User: What surface does this nanobody cover on its target, a Bacteroidota protein containing an extradiol ring-cleavage dioxygenase LigAB LigA subunit domain?

Target: MNLTEDQLKEIESMAALFFSPEEIAENIEVDPEEFLLLIKSQTGEGYLRYMRGRLGSEVDLRRAIQQAALHGSTPAQQMMRDWHNRSKYD

Starting nanobody: QVKLEESGGGLVQAGRSLRLSCAASEHNLELFVMGWFRQAPGKERESVAVIKGVAGITSYADSVKGRFTISRDNAKKTLYLQMNSLKPEDTAVYYCAARRTRRGAKPSWGQGTQVTVSS

Co-folded model of the target and the binder:
Amino acid sequence: MNLTEDQLKEIESMAALFFSPEEIAENIEVDPEEFLLLIKSQTGEGYLRYMRGRLGSEVDLRRAIQQAALHGSTPAQQMMRDWHNRSKYD
Amino acid sequence: QVKLEESGGGLVQAGRSLRLSCAASEHNLELFVMGWFRQAPGKERESVAVIKGVAGITSYADSVKGRFTISRDNAKKTLYLQMNSLKPEDTAVYYCAARRTRRGAKPSWGQGTQVTVSS
């Protein structure tokens, strides 16, 4: 599957908003099954741009939760403890 | 089917600016390919500017690059065309168009707004 730079920008932008691969494929007008296989392959420019979008937003989300936890949010503190506990056993 | 209504046209001297607006019936404009087209008397309708997708990818006709800017405001459900350094050859009826990024989707068109640039 050959992807243009415009398509790659759209993949990254939609992935940053946590759209599914199927929704992304529809919006860049490619075959959804072929695109899903591209993502599952964990290789290539499409996958890397998809992951860059998702991870960038995941970082932003976790920083916001950290700030809430530091300012006394019990749900945010619990979420951070869950993250800590999972990484400790790896 | 999205409904589109253009406004902001008029008579303007060369070198001046106009801003066209296109009110849309849908608020998720990022799921559309939207654009401005123009048609001068006796000529075919031509693409002027297009904006598409969440990334907001834009493209322009060579004749308007650097002078025109397409943009959209999802909260106001509005597509814009900022037209600077207008020339008499920009005189045309300007149309707003939109289609979903889905296979087989047909474009919807506005009724058009007249832009006349005098020397």
């Amino acid at each position: 599957m050959n992807l243009t730079e415009d398509q790659l920008k759209e993949i990254e932008s939609m992935a940053a908003l946590f759209f599914s691969p199927e929704e992304i494929a529809e919006n860049i007008e490619v075959d959804p099954e072929e695109f899903l296989l591209l993502i599952k392959s964990q290789t290539g420019e499409g996958y890397l741009r998809y992951m860059r979008g998702r991870l960038g937003s995941e970082v932003d989300l976790r920083r916001a939760i950290q700030q809430a936890a530091l300012h006394g949010s019990t749900p945010a503190q619990q979420m951070m403890r869950d993250w800590h506990n999972r990484s400790k056993y790896d | 089917q999205v409904k589109l209504e253009e406004s902001g046209g008029g008579l303007v001297q060369a070198g001046r600016s106009l801003r066209l607006s296109c009110a849309a019936s849908e608020h998720n404009l990022e799921l559309f390919v939207m654009g401005w087209f123009r048609q001068a008397p006796g000529k075919e309708r031509e693409s002027v500017a297009v904006i598409k997708g969440v990334a907001g990818i834009t493209s322009y006709a060579d004749s308007v690059k650097g002078r025109f800017t397409i943009s959209r405001d999802n909260a106001k459900k509005t597509l814009y065309l900022q037209m600077n350094s207008l020339k008499p050859e920009d005189t045309a009826v300007y149309y707003c168009a939109a289609r979903r990024t889905r296979r087989g989707a047909k474009p919807s068109w506005g009724q058009g707004t007249q832009v006349t640039v005098s020397s």

Reply: It covers a largely acidic, mostly helical surface. CDR2 lies against the target's Asp6, Lys9, Glu10, Ser13 and Met14, while CDR3 reaches Asn27 and Glu29. Numbering is sequential along each chain, without an antibody scheme. All structures and binding effects here are computed, and none has been tested experimentally.

User: With the starting nanobody as the reference, what do the replacements V54I and R99N do?

Reply: The binder's Val54, in CDR2, rests on the target's Ser13 and Met14 and hydrogen-bonds to Glu10 through its backbone. Arg99, in CDR3, forms a salt bridge with Glu29. Predicted binding is reduced, and the complex has no reliable arrangement. Losing the charge pair may be responsible, though the two effects cannot be separated.

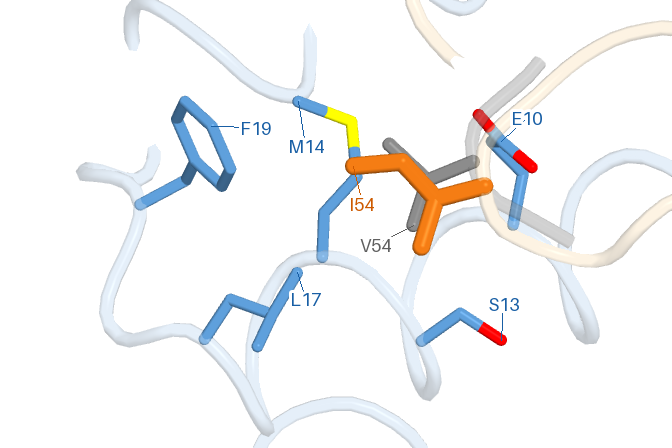
V54I beside the target's Glu10, Ser13 and Met14, with the old side chain gray, the new one orange and target residues blue. Only one of the repeated predictions is pictured each time, with dashes for its possible hydrogen bonds; only those that persist from model to model count as bonds in the text.

User: What about I57E?

Reply: Ile57, in CDR2, lies against the target's Asp6 and Lys9. Computed binding goes down, with no dependable placement of the nanobody. Glutamate could pair with Lys9, but repulsion from Asp6 and lost nonpolar contact may outweigh that.

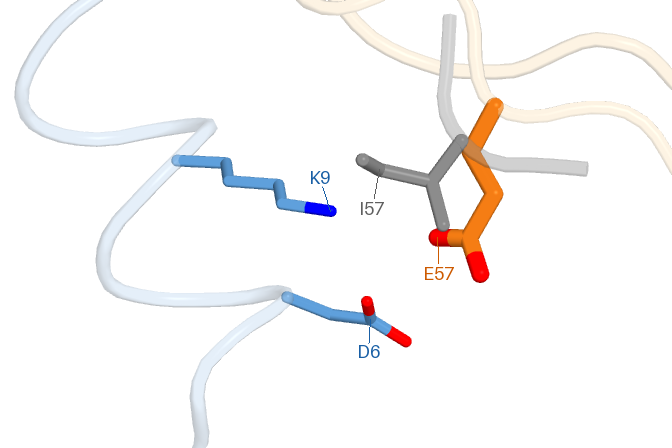
I57E with the target's Asp6 and Lys9.

User: And L31F, in CDR1?

Reply: Leu31 only grazes the target's Asn27. Predicted affinity increases, and this design becomes the reference. Phe31 sits against both Phe19 and Asn27, while the binder's Glu30 gains a backbone hydrogen bond to Asn27. The larger ring probably reaches nonpolar surface that leucine misses.

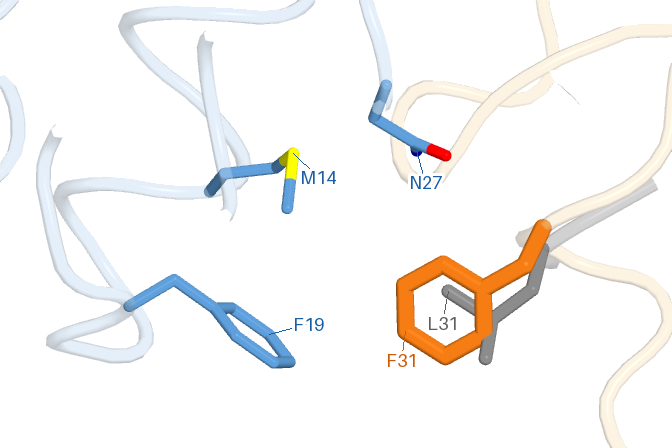
L31F with the target's Met14, Phe19 and Asn27.

User: How does T101L fare?

Reply: Thr101, in CDR3, touches the target's Asn27 and hydrogen-bonds to it. Predicted binding is sharply reduced, and the binding mode becomes uncertain. Leucine has no hydroxyl, so this particular design may depend on that bond or on a compact side chain.

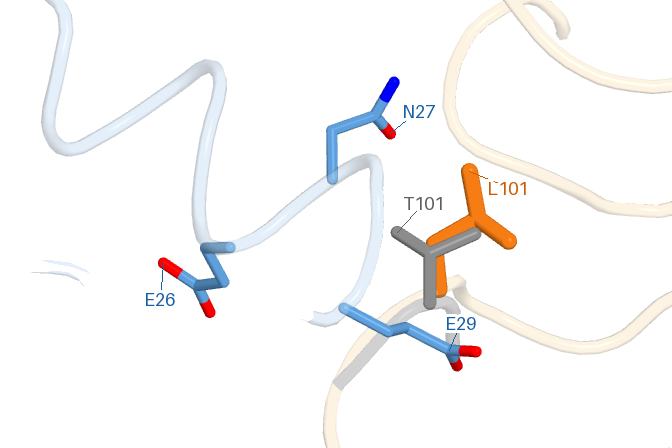
T101L with the target's Glu26, Asn27 and Glu29.

User: What happens with E30S and R103Y together?

Reply: The binder's Glu30 makes the backbone bond to Asn27, and Arg103, in CDR3, leans on Glu29. The pair is expected to hurt. Ser30 just brushes Asn27, and Tyr103 makes no lasting contact. Removing a positive charge beside an acidic loop is one plausible cause, but either replacement could contribute.

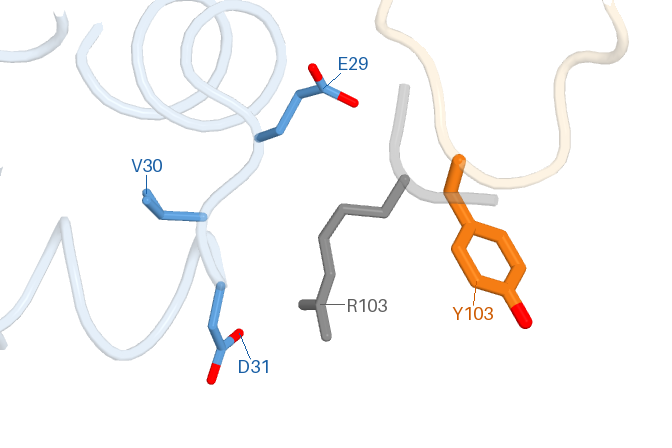
R103Y with the target's Glu29, Val30 and Asp31.

User: What about R99N alone?

Reply: This tests Arg99 and its salt bridge to Glu29 in isolation. Predicted affinity decreases steeply, and no trustworthy complex emerges. Asparagine is short and neutral, which suggests that arginine's reach and charge help anchor CDR3.

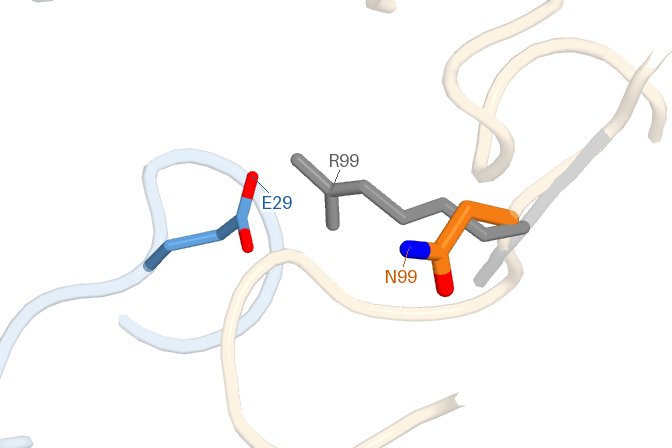
R99N near the target's Glu29, with the variant laid onto the earlier design's pose.

User: And A55I with R99L?

Reply: Ala55, in CDR2, touches the target's Lys9 and makes a backbone bond to Glu10, while Arg99 pairs with Glu29. Computed binding goes far down, leaving the nanobody's position unresolved. Leucine cannot form the salt bridge, and isoleucine may also crowd the helix.

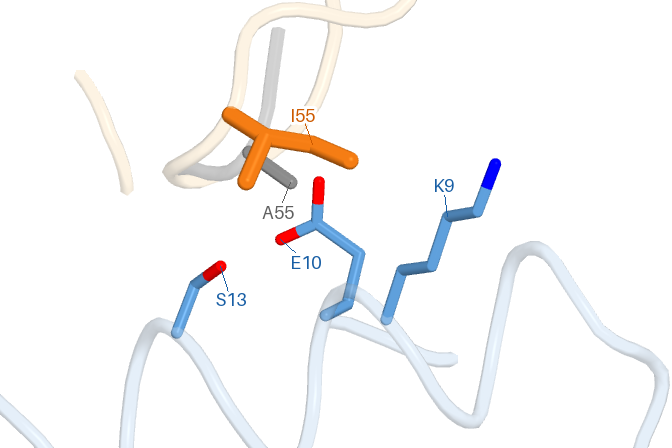
A55I with the target's Lys9, Glu10 and Ser13.

User: What do V54F and T58I do?

Reply: Val54 contacts Ser13 and Met14 and bonds to Glu10 through its backbone. Thr58, also in CDR2, has no consistent contact. Predicted binding is improved, and both replacements enter the reference. Phe54 keeps the backbone bond and spreads across Glu10, Met14, Leu17 and Phe19, although the binder's Glu30 and Phe31 lose their links to Asn27. Ile58 stays off the target. Better coverage of a hydrophobic patch is the likely explanation, but neither replacement is tested alone.

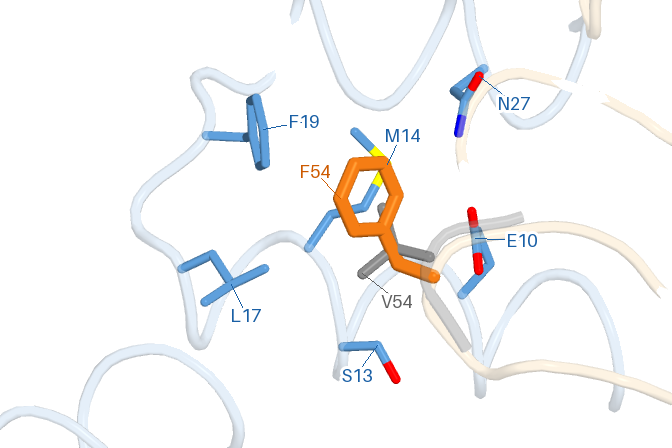
V54F with the target's Glu10, Met14, Leu17 and Phe19.

User: How about F54Y with R99G?

Reply: Phe54 covers that patch, and Arg99 holds Glu29. This design is expected to reduce affinity greatly. Tyr54 keeps the ring's contacts, but Gly99 no longer engages the target. The binder's Phe31 leaves Phe19 and Thr101 leaves Asn27, though its Lys52 gains a salt bridge to Asp6. This points toward the missing arginine without clearing tyrosine.

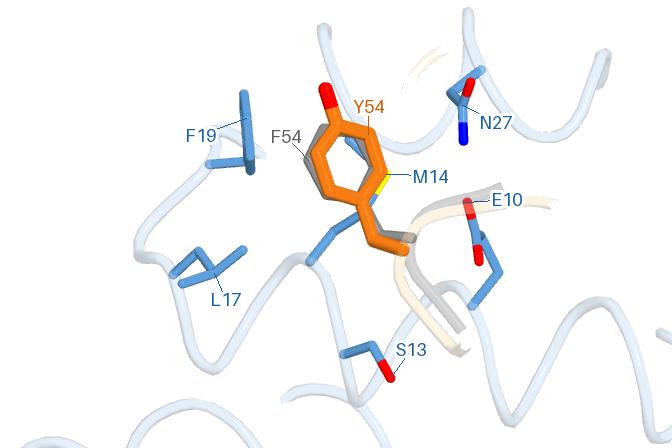
F54Y with the target's Glu10, Met14, Leu17 and Phe19.

User: And F54V with R99K?

Reply: The residues replaced are again the ring on the patch and the partner of Glu29. Predicted affinity decreases markedly. Val54 returns to Ser13 and Met14, giving up Leu17 and Phe19, and Lys99 hardly reaches Glu29. A positive charge alone may not substitute for arginine's longer, forked side chain, though the lost ring clouds the comparison.

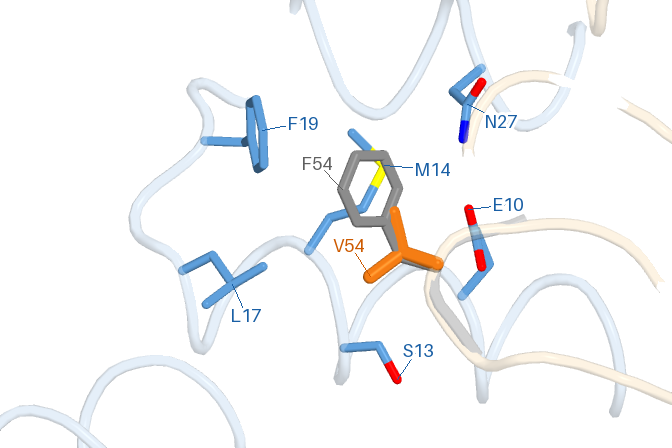
F54V with the target's Ser13, Met14, Leu17 and Phe19.

User: What about A55S and T101Y?

Reply: Ala55 sits against Lys9 with its backbone bonded to Glu10, and Thr101 touches and bonds to Asn27. Computed binding goes down heavily, and the complex is poorly defined. Tyrosine may be too bulky beside Asn27, but serine's share is unknown.

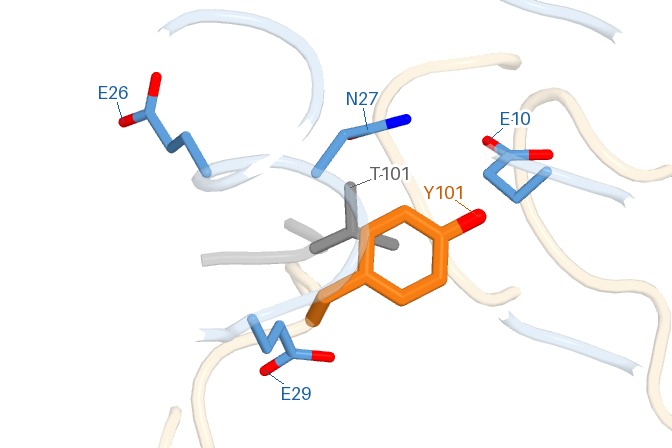
T101Y near the target's Glu26, Asn27 and Glu29, with the variant laid onto the earlier design's pose.

User: What does R103H do?

Reply: Arg103 rests against the target's Glu29. The replacement is expected to hurt substantially. His103 makes a backbone hydrogen bond to Glu29, so the contacts alone do not explain the drop. Histidine is shorter and mostly neutral, and probably complements this acidic loop less well.

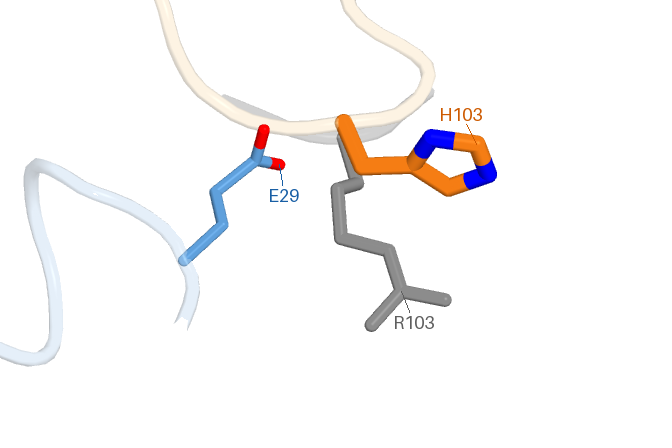
R103H near the target's Glu29, with the old binder laid onto the new pose.

User: And F54L with R103Y?

Reply: Phe54 lies on Glu10, Met14, Leu17 and Phe19, and Arg103 on Glu29. Predicted binding is greatly reduced, with no convincing docked arrangement. Leucine offers less surface than the ring and tyrosine removes a charge, so both ends of the interface may suffer.

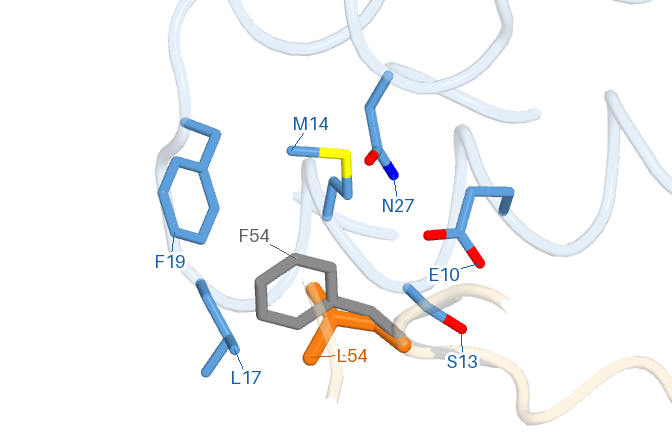
F54L with the target's Met14, Leu17 and Phe19.

User: How do V33L and T101L fare together?

Reply: Val33, in CDR1, makes no persistent target contact, while Thr101 touches and hydrogen-bonds to Asn27. Computed binding goes up, making this the new reference. Leu101 lies against Asn27 without the bond, and Leu33 remains off the target. The binder's Glu30 regains its backbone bond to Asn27, Arg102 forms a salt bridge with Glu26, and Arg103 reaches Asp31, while Phe54 stops pressing on Glu10.

T101L alone reduces predicted binding in the earlier design, so context evidently matters. Leu33, or the replacements already made at 54 and 58, may let CDR3 settle differently.

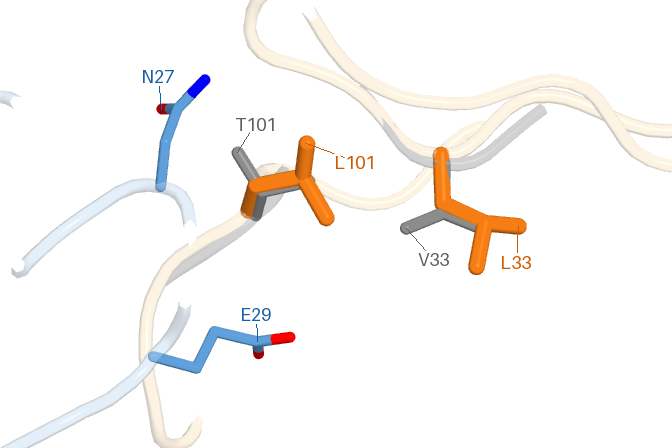
T101L and V33L with the target's Asn27 and Glu29.

User: What about F54M and I57H?

Reply: Phe54 covers Met14, Leu17 and Phe19 with its backbone bonded to Glu10, and Ile57 now touches only Asp6. Predicted affinity decreases sharply, and the nanobody cannot be placed with confidence. Flexible methionine may cover the patch less well than a ring, and polar histidine may fit poorly where isoleucine sits.

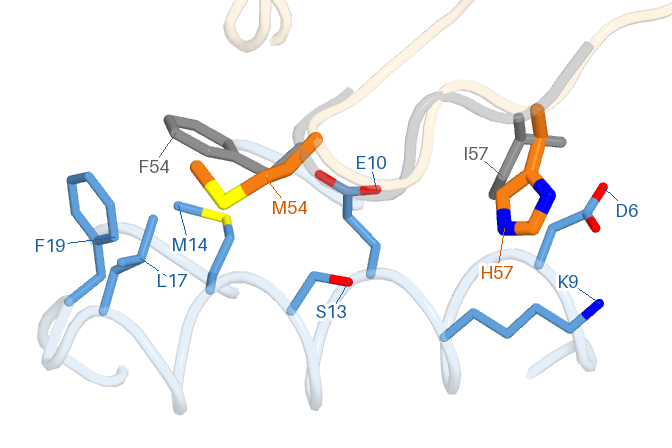
F54M and I57H with the target's Asp6, Lys9, Met14, Leu17 and Phe19.

User: And L101D?

Reply: Leu101 rests on the target's Asn27. Aspartate is expected to reduce affinity severely, and the modeled complex becomes unreliable. A negative charge near Glu26 and Glu29 is probably repelled.

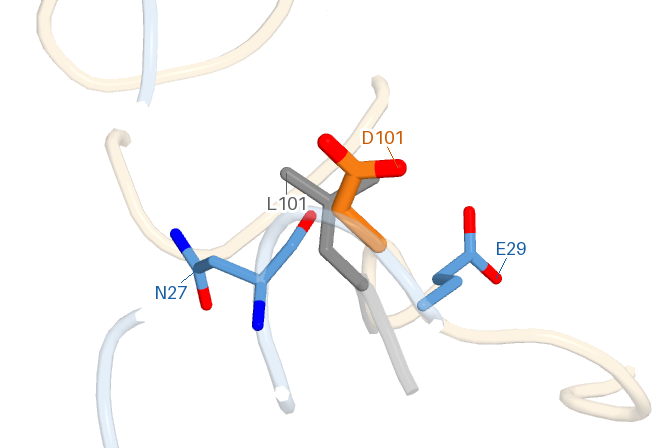
L101D near the target's Asn27 and Glu29, with the variant laid onto the earlier design's pose.

User: What does L101S do?

Reply: It replaces the same leucine against Asn27. Predicted binding is reduced, though less than with aspartate. Ser101 still touches Asn27, but the binder's Glu30 loses its backbone bond, and Arg103 loses its contact and salt bridge with Asp31. In this setting, leucine's bulk may support the neighboring contacts.

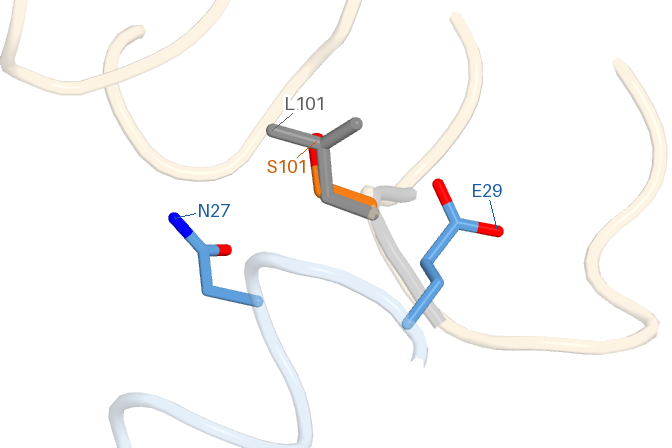
L101S with the target's Asn27 and Glu29.

User: Which design comes out best overall?

Reply: It is the one carrying L31F, V33L, V54F, T58I and T101L. Its predicted binding is greatly improved over the start, and its interface is modeled with confidence.

Final nanobody: QVKLEESGGGLVQAGRSLRLSCAASEHNLEFFLMGWFRQAPGKERESVAVIKGFAGIISYADSVKGRFTISRDNAKKTLYLQMNSLKPEDTAVYYCAARRLRRGAKPSWGQGTQVTVSS

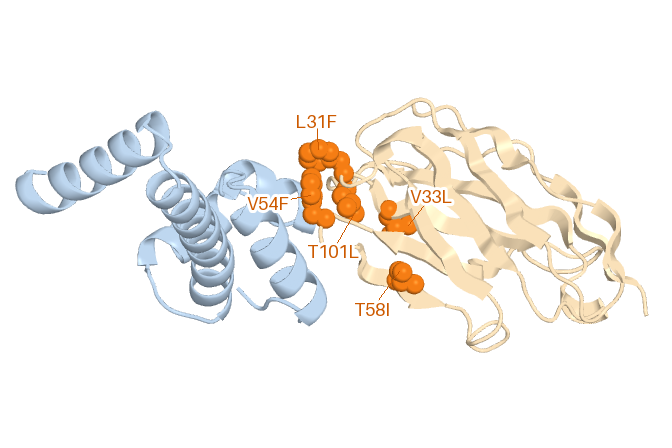
The whole final complex, with the target pale blue, the binder pale orange and the side chains that differ from the start as orange spheres.

User: So what does this target want from a binder?

Reply: The predictions favor aromatic rings on its hydrophobic patch and arginines along its acidic stretch. The binder's Phe54 covers Met14, Leu17 and Phe19, and Phe31 also meets Phe19. Arg99 pairs with Glu29, Arg100 and Arg102 with Glu26, and Arg103 with Asp31. Single replacements support the importance of Arg99 and Arg103, while the other two arginines are untested.

Backbone bonds from positions 54 and 55 to Glu10, and from 30 to Asn27, complete the interface, along with small Ala55 against Lys9 and nonpolar Ile57 against Asp6. Position 101 favors leucine beside Asn27, but only in the later setting that includes Leu33, Phe54 and Ile58.

The predictions argue against acidic residues at 57 or 101 and against giving up arginine at 99 or 103. Designs that remove the ring at 54 also lose predicted affinity, although each carries a second replacement.